Substitutions in a minibinder against Dysgonomonas RhaD

The target was the rhamnose utilization protein RhaD from Dysgonomonas, possibly a single domain of it.

Target sequence: MDAQESTYVKGKGYEGYIFFENHFIFGSIENQKDRYTPTIDDIDEAENILKNSIDAEMEKYCPYPCKPNGEARITKNKIKKYKRQYAGYITNDRDIIIYINLLHDNDIPKDRLKSDIVWVSDGGSNYWQIYVNITKRKLFGMSINGIA

Starting binder sequence: GKLEEFEAEVKKLKENFQKVIERLQNELKKSKNLKKKKRIIKEMIMQAAQFYKALVEKELGGKDPELAEIKKKMIDEEKEEAIKEVEEILENQ

Co-folded model of the target and the binder:
């Protein structure tokens, strides 16, 4: 396949790749009716929701005094450093969901970042994922990688 | 018909999986750092797990979703075992 799998996006405090609706389906994404290619406006909205809600979502994920893997908690002031990979889908209830894969790893080549959703098995808080329901303006499904 | 449609979807999945693996293999060949090699090999295992789960969903998702979930869990267990083995082997170098 010689077609581009994604398109680059950069906004205030974020940058990454929007994967097209014809990219591979995540094997474990539930309640998915149709794939969907997020627009640039969808991404900006998703990132605003993320910034405004991540501190509360981190508290739900790992309530104080929990430290995920013994590492520092993810907060709104610490999310700029991650490259993003975005994929979208529409639920059976017609909600628009933006999956965000967040990666802090300078060793991953750009041709991998733009072509494949990168699945790292460990590496702690350098790799985490979250879903943004932009229809209902909610975060869900936060997952921080473990450590080896 | 319906069989031909299924076979075309499986062929497309296999082709896309092969492209991902080829990119990872190229990255591995360029890598000189053990930590980076380990990350790449483990990513190949992660991608393979996603591919096999996608096949299970195509084959069983509409017909027997309970069995599909059992098989996906088995795939994830095998993935975790393979990840652990890679970590152990490379640590003993």
């Amino acid at each position: 396949m010689d077609a581009q799998e994604s398109t680059y996006v950069k906004g205030k405090g974020y940058e990454g790749y929007i994967f097209f609706e014809n990219h591979f389906i995540f094997g474990s994404i539930e309640n998915q009716k149709d794939r969907y290619t997020p627009t640039i406006d969808d991404i900006d909205e998703a990132e605003n929701i993320l910034k405004n809600s991540i501190d509360a979502e981190m508290e739900k994920y790992c309530p104080y005094p929990c430290k995920p893997n013994g590492e520092a908690r993810i907060t709104k002031n610490k999310i700029k450093k991650y490259k993003r990979q975005y994929a979208g889908y529409i639920t059976n209830d017609r909600d628009i969901i933006i999956y965000i894969n967040l990666l802090h790893d300078n060793d991953i080549p750009k041709d991998r970042l733009k072509s494949d959703i990168v699945w790292v098995s460990d590496g702690g808080s350098n790799y985490w994922q979250i879903y943004v329901n932009i229809t209902k303006r909610k975060l869900f499904g936060m997952s921080i990688n473990g450590i080896a | 018909g319906k069989l031909e449609e299924f076979e075309a979807e499986v062929k497309k999945l296999k082709e896309n999986f092969q492209k991902v693996i080829e990119r990872l293999q190229n990255e591995l060949k360029k890598s000189k750092n053990l930590k980076k090699k380990k990350r790449i090999i483990k990513e190949m295992i992660m991608q393979a797990a996603q591919f096999y789960k996608a096949l299970v969903e195509k084959e069983l998702g509409g017909k027997d979703p309970e069995l599909a979930e059992i098989k996906k869990k088995m795939i994830d267990e095998e993935k975790e075992e393979a990840i652990k083995e890679v970590e152990e082997i490379l640590e003993n170098q």

All structures and changes in binding described here come from computational prediction, not from experiment.

The first variant combined Asn16Gly, Arg23Lys, Arg39Glu and Met46Lys. In the starting binder, Asn16 lay against target Phe24, Arg23 touched target Ser115 and formed a salt bridge with Asp116, Arg39 sat near the like-charged target Arg112, and Met46 rested on target Trp119 and Ser121. Predicted binding was much weaker, and the starting design remained the reference. The binder could not be placed reliably. A helix-weakening glycine and a charge beside the target's tryptophan were both plausible liabilities.

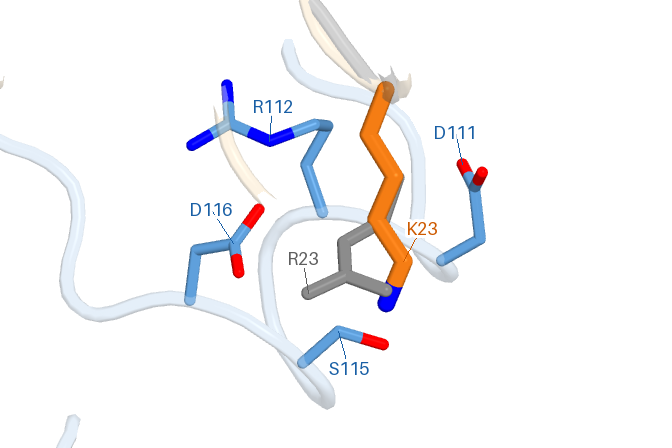
Arg23Lys laid onto the earlier design's pose near target Arg112, Ser115 and Asp116, with the old side chain gray, the new one orange and target residues blue. Here and below, any dashes link polar atoms that lie close in one sampled model; some don't hold up in repeat predictions, and the text doesn't count them.

Leu13Tyr, Phe17Ala, Leu24Thr and Glu43Lys were tried together. Binder Leu13 touched target Phe24, Phe17 had no lasting partner, and Leu24 and Glu43 both met target Arg112, the latter through a salt bridge. The set was predicted to destabilize the complex severely, and no dependable binding geometry emerged. Reversing the charge facing Arg112 may have contributed, although the other substitutions could also have been responsible.

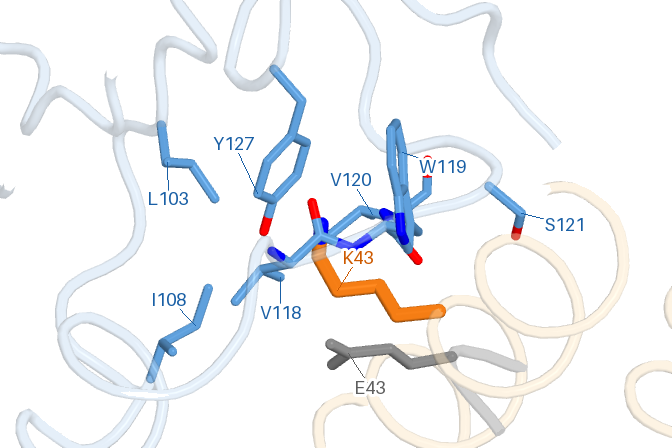
Glu43Lys laid onto the earlier design's pose, with target residues including Val118, Trp119 and Val120.

Lys36Val altered a residue in the binder's second helix that leaned against target Asp107. It was expected to enhance affinity, and this variant became the reference. Valine kept the Asp107 contact, while binder Glu27 gained packing against target Arg112 and binder Arg39 against target Val120. The lysine had made no salt bridge with the aspartate, so its charge may have offered little, and a shorter side chain perhaps let its neighbors settle closer.

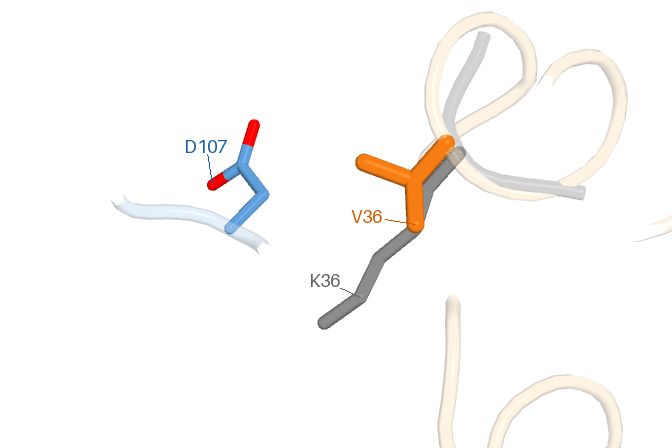
Lys36Val beside target Asp107.

The next variant carried Leu24Ile, Gln47Leu and Gln50Met. Binder Leu24 touched target Arg112, Gln47 hydrogen-bonded to the backbone of target Ile117, and Gln50 lay on target Trp119. Predicted binding was stronger, and all three were carried forward. Ile24 stayed on Arg112, and Leu47 and Met50 each contacted both Phe26 and Trp119 of the target. Binder Phe17 also reached Phe26, Arg39 reached target Ile108, and Glu43 gained a hydrogen bond to the Trp119 backbone, though Arg23 packed less against target Asp116. Covering the aromatic rings with nonpolar side chains probably outweighed the lost glutamine hydrogen bond, but no substitution was tested alone.

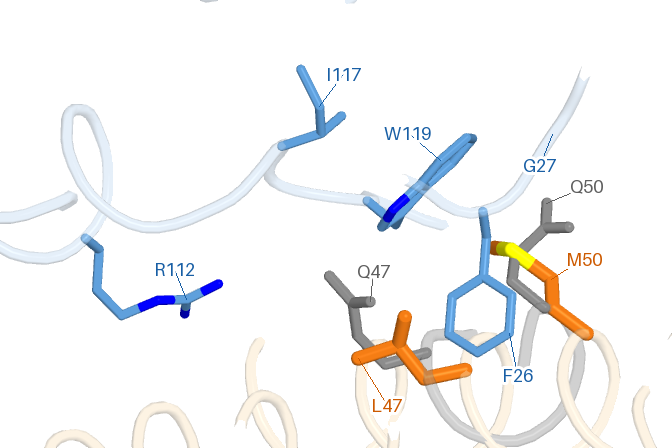
Gln47Leu and Gln50Met with target Phe26, Gly27, Arg112, Ile117 and Trp119.

Arg23Tyr, Arg39Tyr and Met50Ser followed. Binder Arg23 paired with target Asp116. Arg39 paired with target Asp105 and lay along Ile108 and Val120, close to Arg112, while Met50 covered target Phe26 and Trp119. Affinity was expected to fall sharply, and the reference was kept. The modelled position of the binder was uncertain, as might follow from removing salt bridges and aromatic coverage at once.

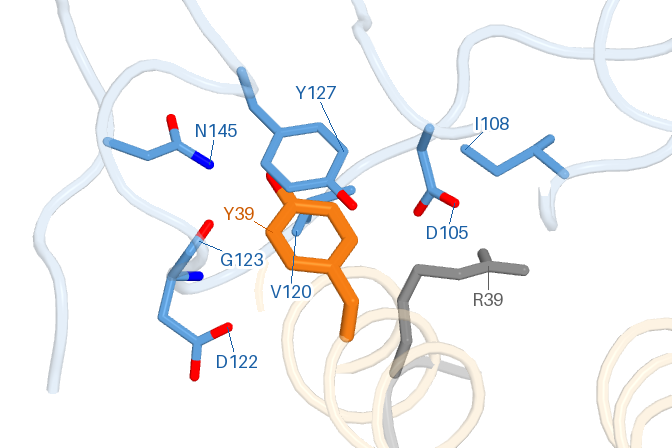
Arg39Tyr laid onto the earlier design's pose, with target residues including Asp105, Ile108 and Val120.

Another variant joined Leu13Phe, Asn16Gln, Gln25Glu and Met50Phe. Binder Leu13 and Asn16 touched target Phe24, Gln25 had no regular target contact, and Met50 lay over target Phe26 and Trp119. These substitutions were predicted to destabilize the complex greatly and were dropped. Phe13 touched target Phe24 and Phe26, Phe50 extended to Phe24 and Gly27, Gln16 stayed on Phe24, and Glu25 remained unengaged. Binder Phe51, however, lost target Phe26. The added rings may have crowded this patch, so wider contact need not have meant a better fit.

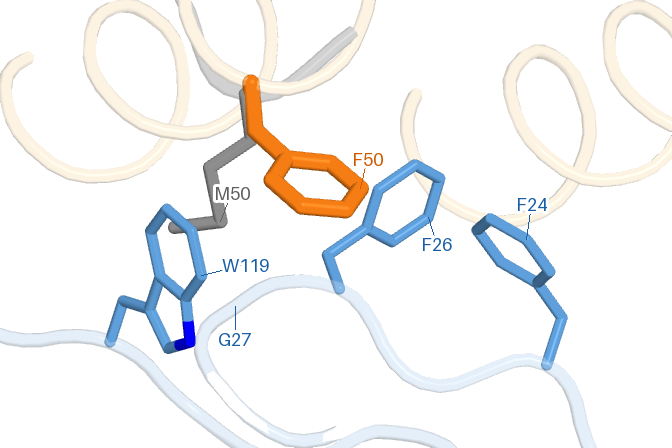
Met50Phe with target Phe24, Phe26, Gly27 and Trp119.

Ile24Arg changed only the binder residue resting against target Arg112. Predicted binding was far weaker, so isoleucine stayed. The arginine formed a salt bridge with target Asp116 and a hydrogen bond to the Ile117 backbone, but it placed a positive charge next to Arg112. Binder Leu13, Val20 and Glu27 lost their contacts with target Phe24, Asp116 and Pro109, respectively. Repulsion and extra length probably disturbed the seating of the first helix.

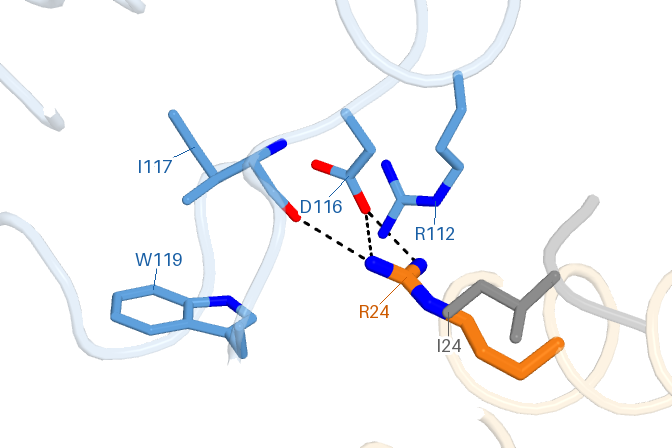
Ile24Arg among target Arg112, Asp116, Ile117 and Trp119.

Val20Ile came with Leu47Glu and Met50Gln. Binder Val20 touched target Asp116, and Leu47 and Met50 shared target Phe26 and Trp119. The combination was expected to reduce affinity heavily and was not retained. The prediction gave no trustworthy arrangement of the chains. Polar groups against the aromatic patch, especially a carboxylate that is costly to strip of water, were the likeliest cause.

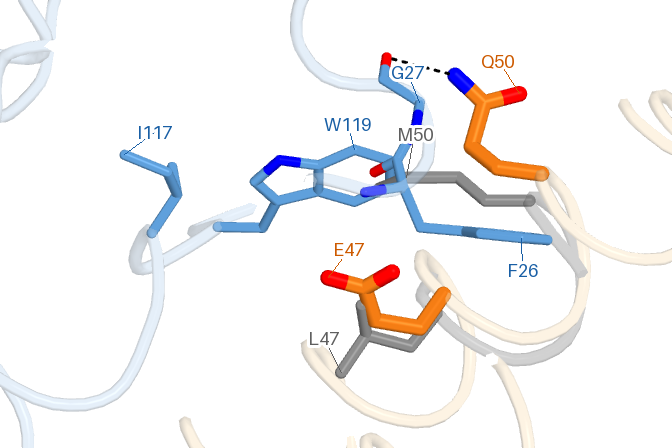
Leu47Glu and Met50Gln with target Phe26, Gly27, Ile117 and Trp119.

Phe17Val, Lys42Arg and Glu43Gln were made together. Binder Phe17 contacted target Phe26, and Lys42 formed a salt bridge with target Asp122. Glu43 paired with target Arg112, touched Val118 and Trp119, and hydrogen-bonded to the Trp119 backbone. Predicted binding became much weaker, leaving the reference unchanged. With the binder's placement unresolved, the cause was unclear, though glutamine could not preserve the salt bridge and valine had less reach than phenylalanine.

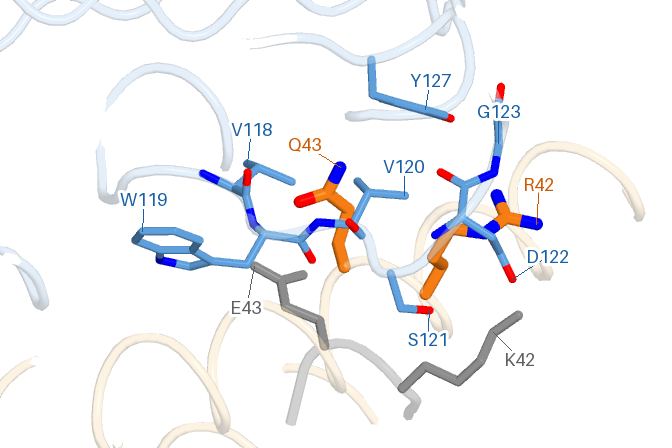
Lys42Arg and Glu43Gln laid onto the earlier design's pose, with target residues including Val118, Trp119 and Asp122.

Val20Tyr enlarged a binder side chain that lay against target Asp116. Predicted binding was essentially unchanged, and valine was kept. Tyrosine held the Asp116 contact and added a hydrogen bond to the target Ile117 backbone, while binder Ile24 lost target Arg112 and Leu47 lost target Trp119. The gain and the losses apparently cancelled.

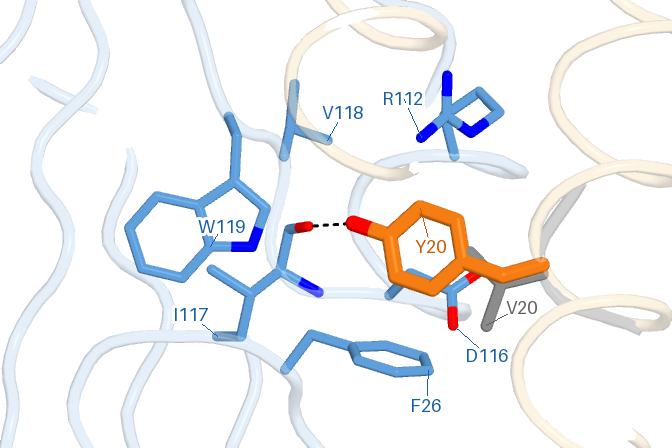
Val20Tyr with target residues including Asp116, Ile117 and Trp119.

The following variant introduced Asn26Lys, Lys35Arg, Met46Leu and Lys58Ala. Of these binder residues, only Met46 consistently touched the target, at Trp119, Val120 and Ser121. The set was predicted to stabilize the complex and became the new reference. Leu46 kept the same partners, binder Lys42 gained a contact with target Ser121, and the other three stayed off the interface. The less flexible leucine may have fitted more snugly, but effects on the binder's own helices could equally have mattered.

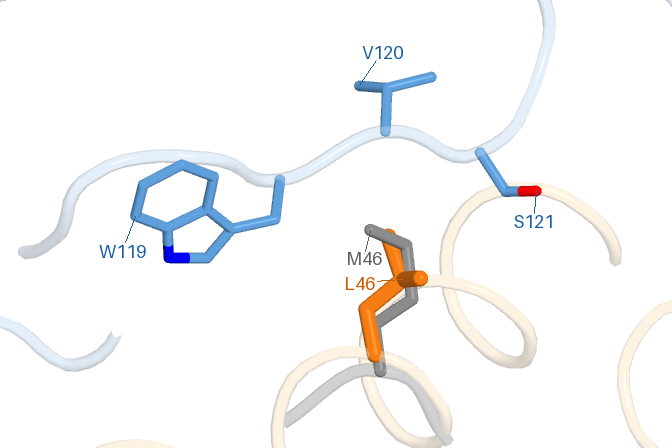
Met46Leu against target Trp119, Val120 and Ser121.

Asn16Leu replaced a polar binder residue that by then touched both Phe24 and Phe26 of the target. It was expected to reduce affinity greatly, and asparagine was retained. No convincing bound structure was obtained. The contacts did not explain this, since leucine would ordinarily suit aromatic neighbors.

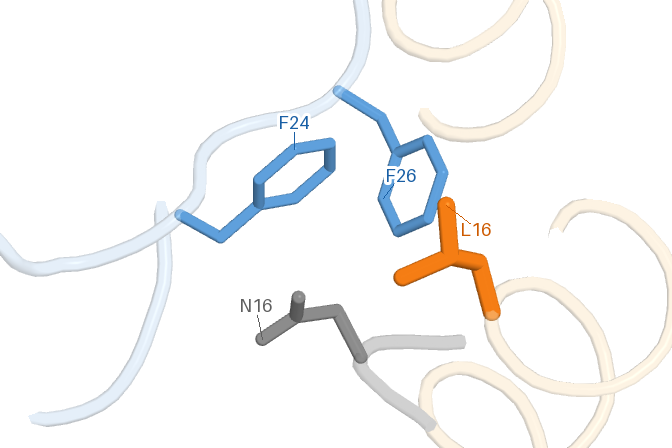
Asn16Leu laid onto the earlier design's pose beside target Phe24 and Phe26.

Arg39Lys altered the binder residue that paired with target Asp105 and lay along Ile108 and Val120. Predicted binding was much weaker, and the reference stood. Lysine formed salt bridges with target Asp105 and Asp107 but gave up the nonpolar contacts. Binder Glu27 also lost its salt bridge to target Arg112, Leu13 lost target Phe24, and Lys42 lost target Ser121. Charge alone seemed insufficient here, perhaps because arginine's broad guanidinium group also provides a packing surface.

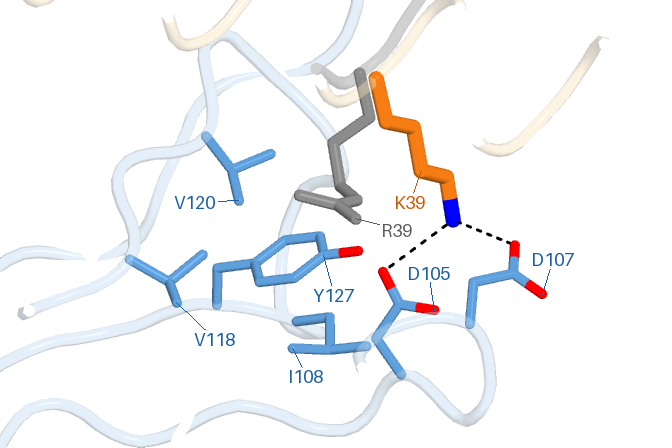
Arg39Lys with target residues including Asp105, Asp107, Ile108 and Val120.

Phe17Tyr, Leu47Asp, Ala54Phe and Glu87Met formed the next set. Binder Phe17 touched target Phe26, Leu47 touched Phe26 and Trp119, Ala54 had no stable partner, and Glu87 sat near the like-charged target Asp122. A large destabilization of the complex was predicted, and the set was discarded. The binder adopted a different pose in which none of the new residues held a contact. Aspartate at the aromatic patch was a likely culprit, and any benefit from removing the Glu87 charge could not be judged.

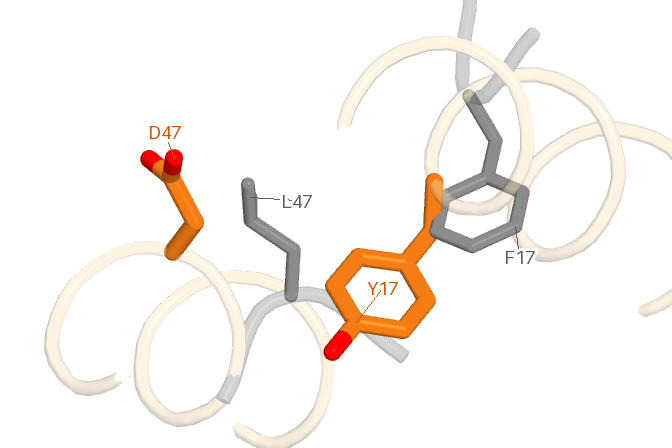
Phe17Tyr and Leu47Asp, with the old binder laid onto the new pose and no target residue close enough to draw.

Phe17Lys, Arg23Asp, Ile24Met and Glu43Gln were then combined. Binder Phe17 met target Phe26, Arg23 paired with target Asp116, and Ile24 touched target Arg112. Glu43 linked Arg112 to target Val118 and Trp119. Expected affinity dropped steeply, so the reference was kept. The binder found no well-defined position. The variant lost the charges behind the Asp116 and Glu43 salt bridges and put lysine in place of an aromatic contact, any of which could have hurt.

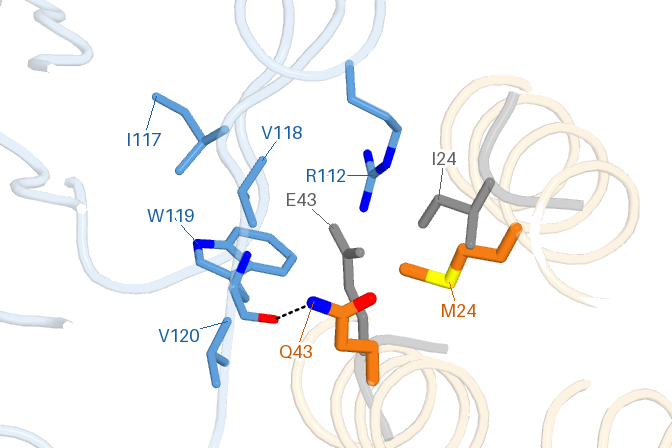
Ile24Met and Glu43Gln with target Arg112 and Ile117 through Val120.

Glu15Lys reversed the charge of a first-helix binder residue with no persistent target contact. Predicted binding stayed about the same, and the substitution was not adopted. Lysine found no partner either, which suggested that charge mattered little at this position.

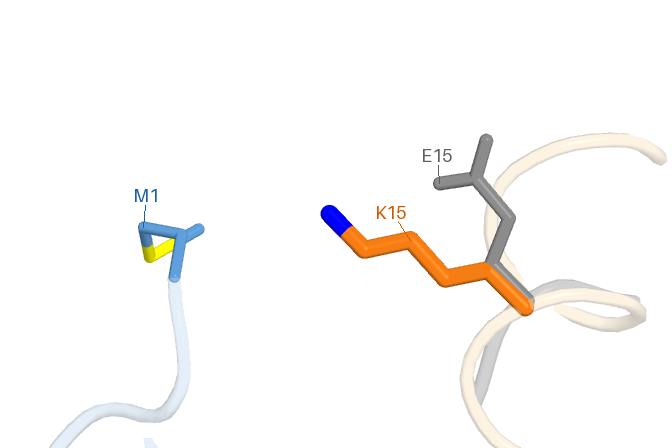
Glu15Lys with target Met1.

Arg39Phe returned to the binder position facing target Asp105, Ile108 and Val120. It was predicted to destabilize the complex markedly, and arginine stayed. The ring contacted Ile108, Val118 and Val120 but could not pair with Asp105. Binder Lys42 lost target Ser121 and Asp122, and Glu27 lost its salt bridge to Arg112 and came near the like-charged target Asp111. New contacts of binder Lys30 with Asp111 and Val36 with target Pro109 evidently did not compensate. Taken with the lysine result, this implied that the site needed charge and packing together.

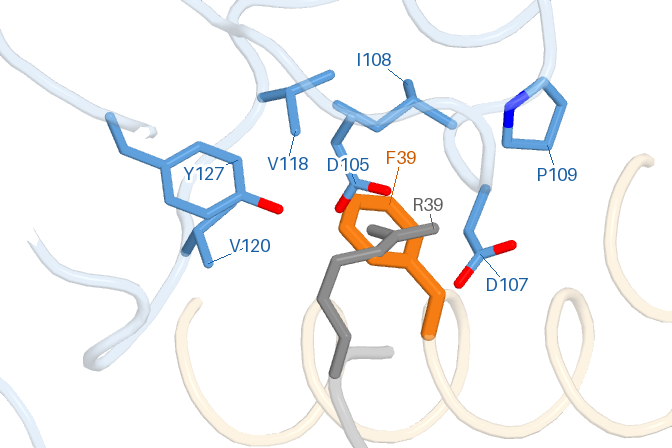
Arg39Phe with target residues including Asp105, Ile108, Val118 and Val120.

Val20Tyr, Arg23Tyr, Arg39Phe and Lys42Asn were tried as a group. Binder Val20 and Arg23 met target Asp116, Arg39 engaged target Asp105, Ile108 and Val120, and Lys42 touched target Ser121 and paired with Asp122. Predicted binding was far weaker, and the reference was unchanged. The model could not dock the binder with any certainty. Arg39Phe had already been unfavorable alone, and removing the other positive charges facing target aspartates probably added to the damage.

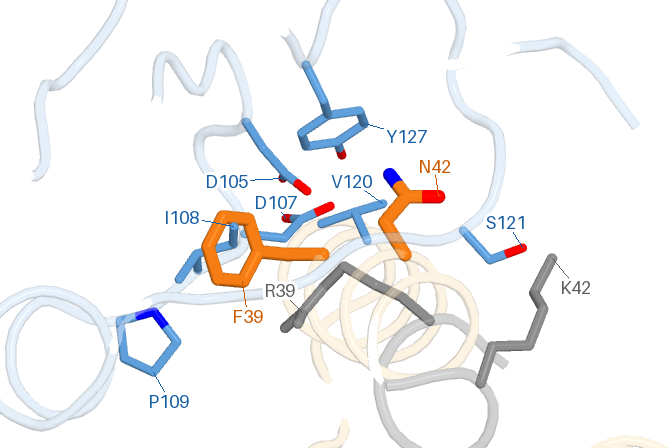
Arg39Phe and Lys42Asn laid onto the earlier design's pose, with target residues including Asp105, Ile108, Val120 and Ser121.

The best design carried Leu24Ile, Asn26Lys, Lys35Arg, Lys36Val, Met46Leu, Gln47Leu, Gln50Met and Lys58Ala. Its predicted binding was much stronger than that of the starting design, and its interface was modelled with confidence.

Final binder sequence: GKLEEFEAEVKKLKENFQKVIERIQKELKKSKNLRVKKRIIKEMILLAAMFYKALVEAELGGKDPELAEIKKKMIDEEKEEAIKEVEEILENQ

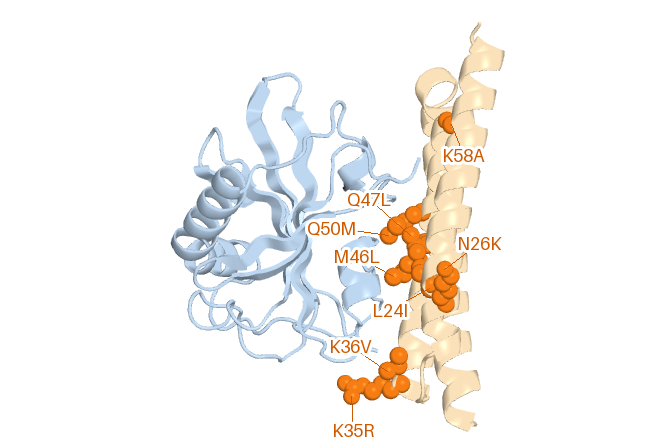
The final complex, with the target pale blue, the binder pale orange and the side chains that differ from the start as orange spheres.

For this target, the predictions favored nonpolar coverage of Phe24, Phe26 and Trp119. Binder Leu46, Leu47 and Met50 supplied it from the second helix, supported by Leu13, Phe17 and Phe51. Variants that put charged or polar residues at positions 46, 47 or 50, or added rings at 13 and 50, fared poorly, although each included other substitutions. Asn16 was preferred over leucine even beside the target's rings.

Around this patch, the predictions favored complementary charges: binder Arg23 with target Asp116, Arg39 with Asp105, Lys42 with Asp122, and Glu27 and Glu43 with Arg112. The evidence was clearest for Arg39, which also lay along target Ile108 and Val120 and could not be replaced by lysine or phenylalanine. Compact nonpolar residues suited binder positions 24 and 36, while position 20 accepted valine or tyrosine. The changes to avoid were a positive charge at position 24 beside target Arg112, removal of the established salt bridges, and larger side chains that gained contacts at their neighbors' expense.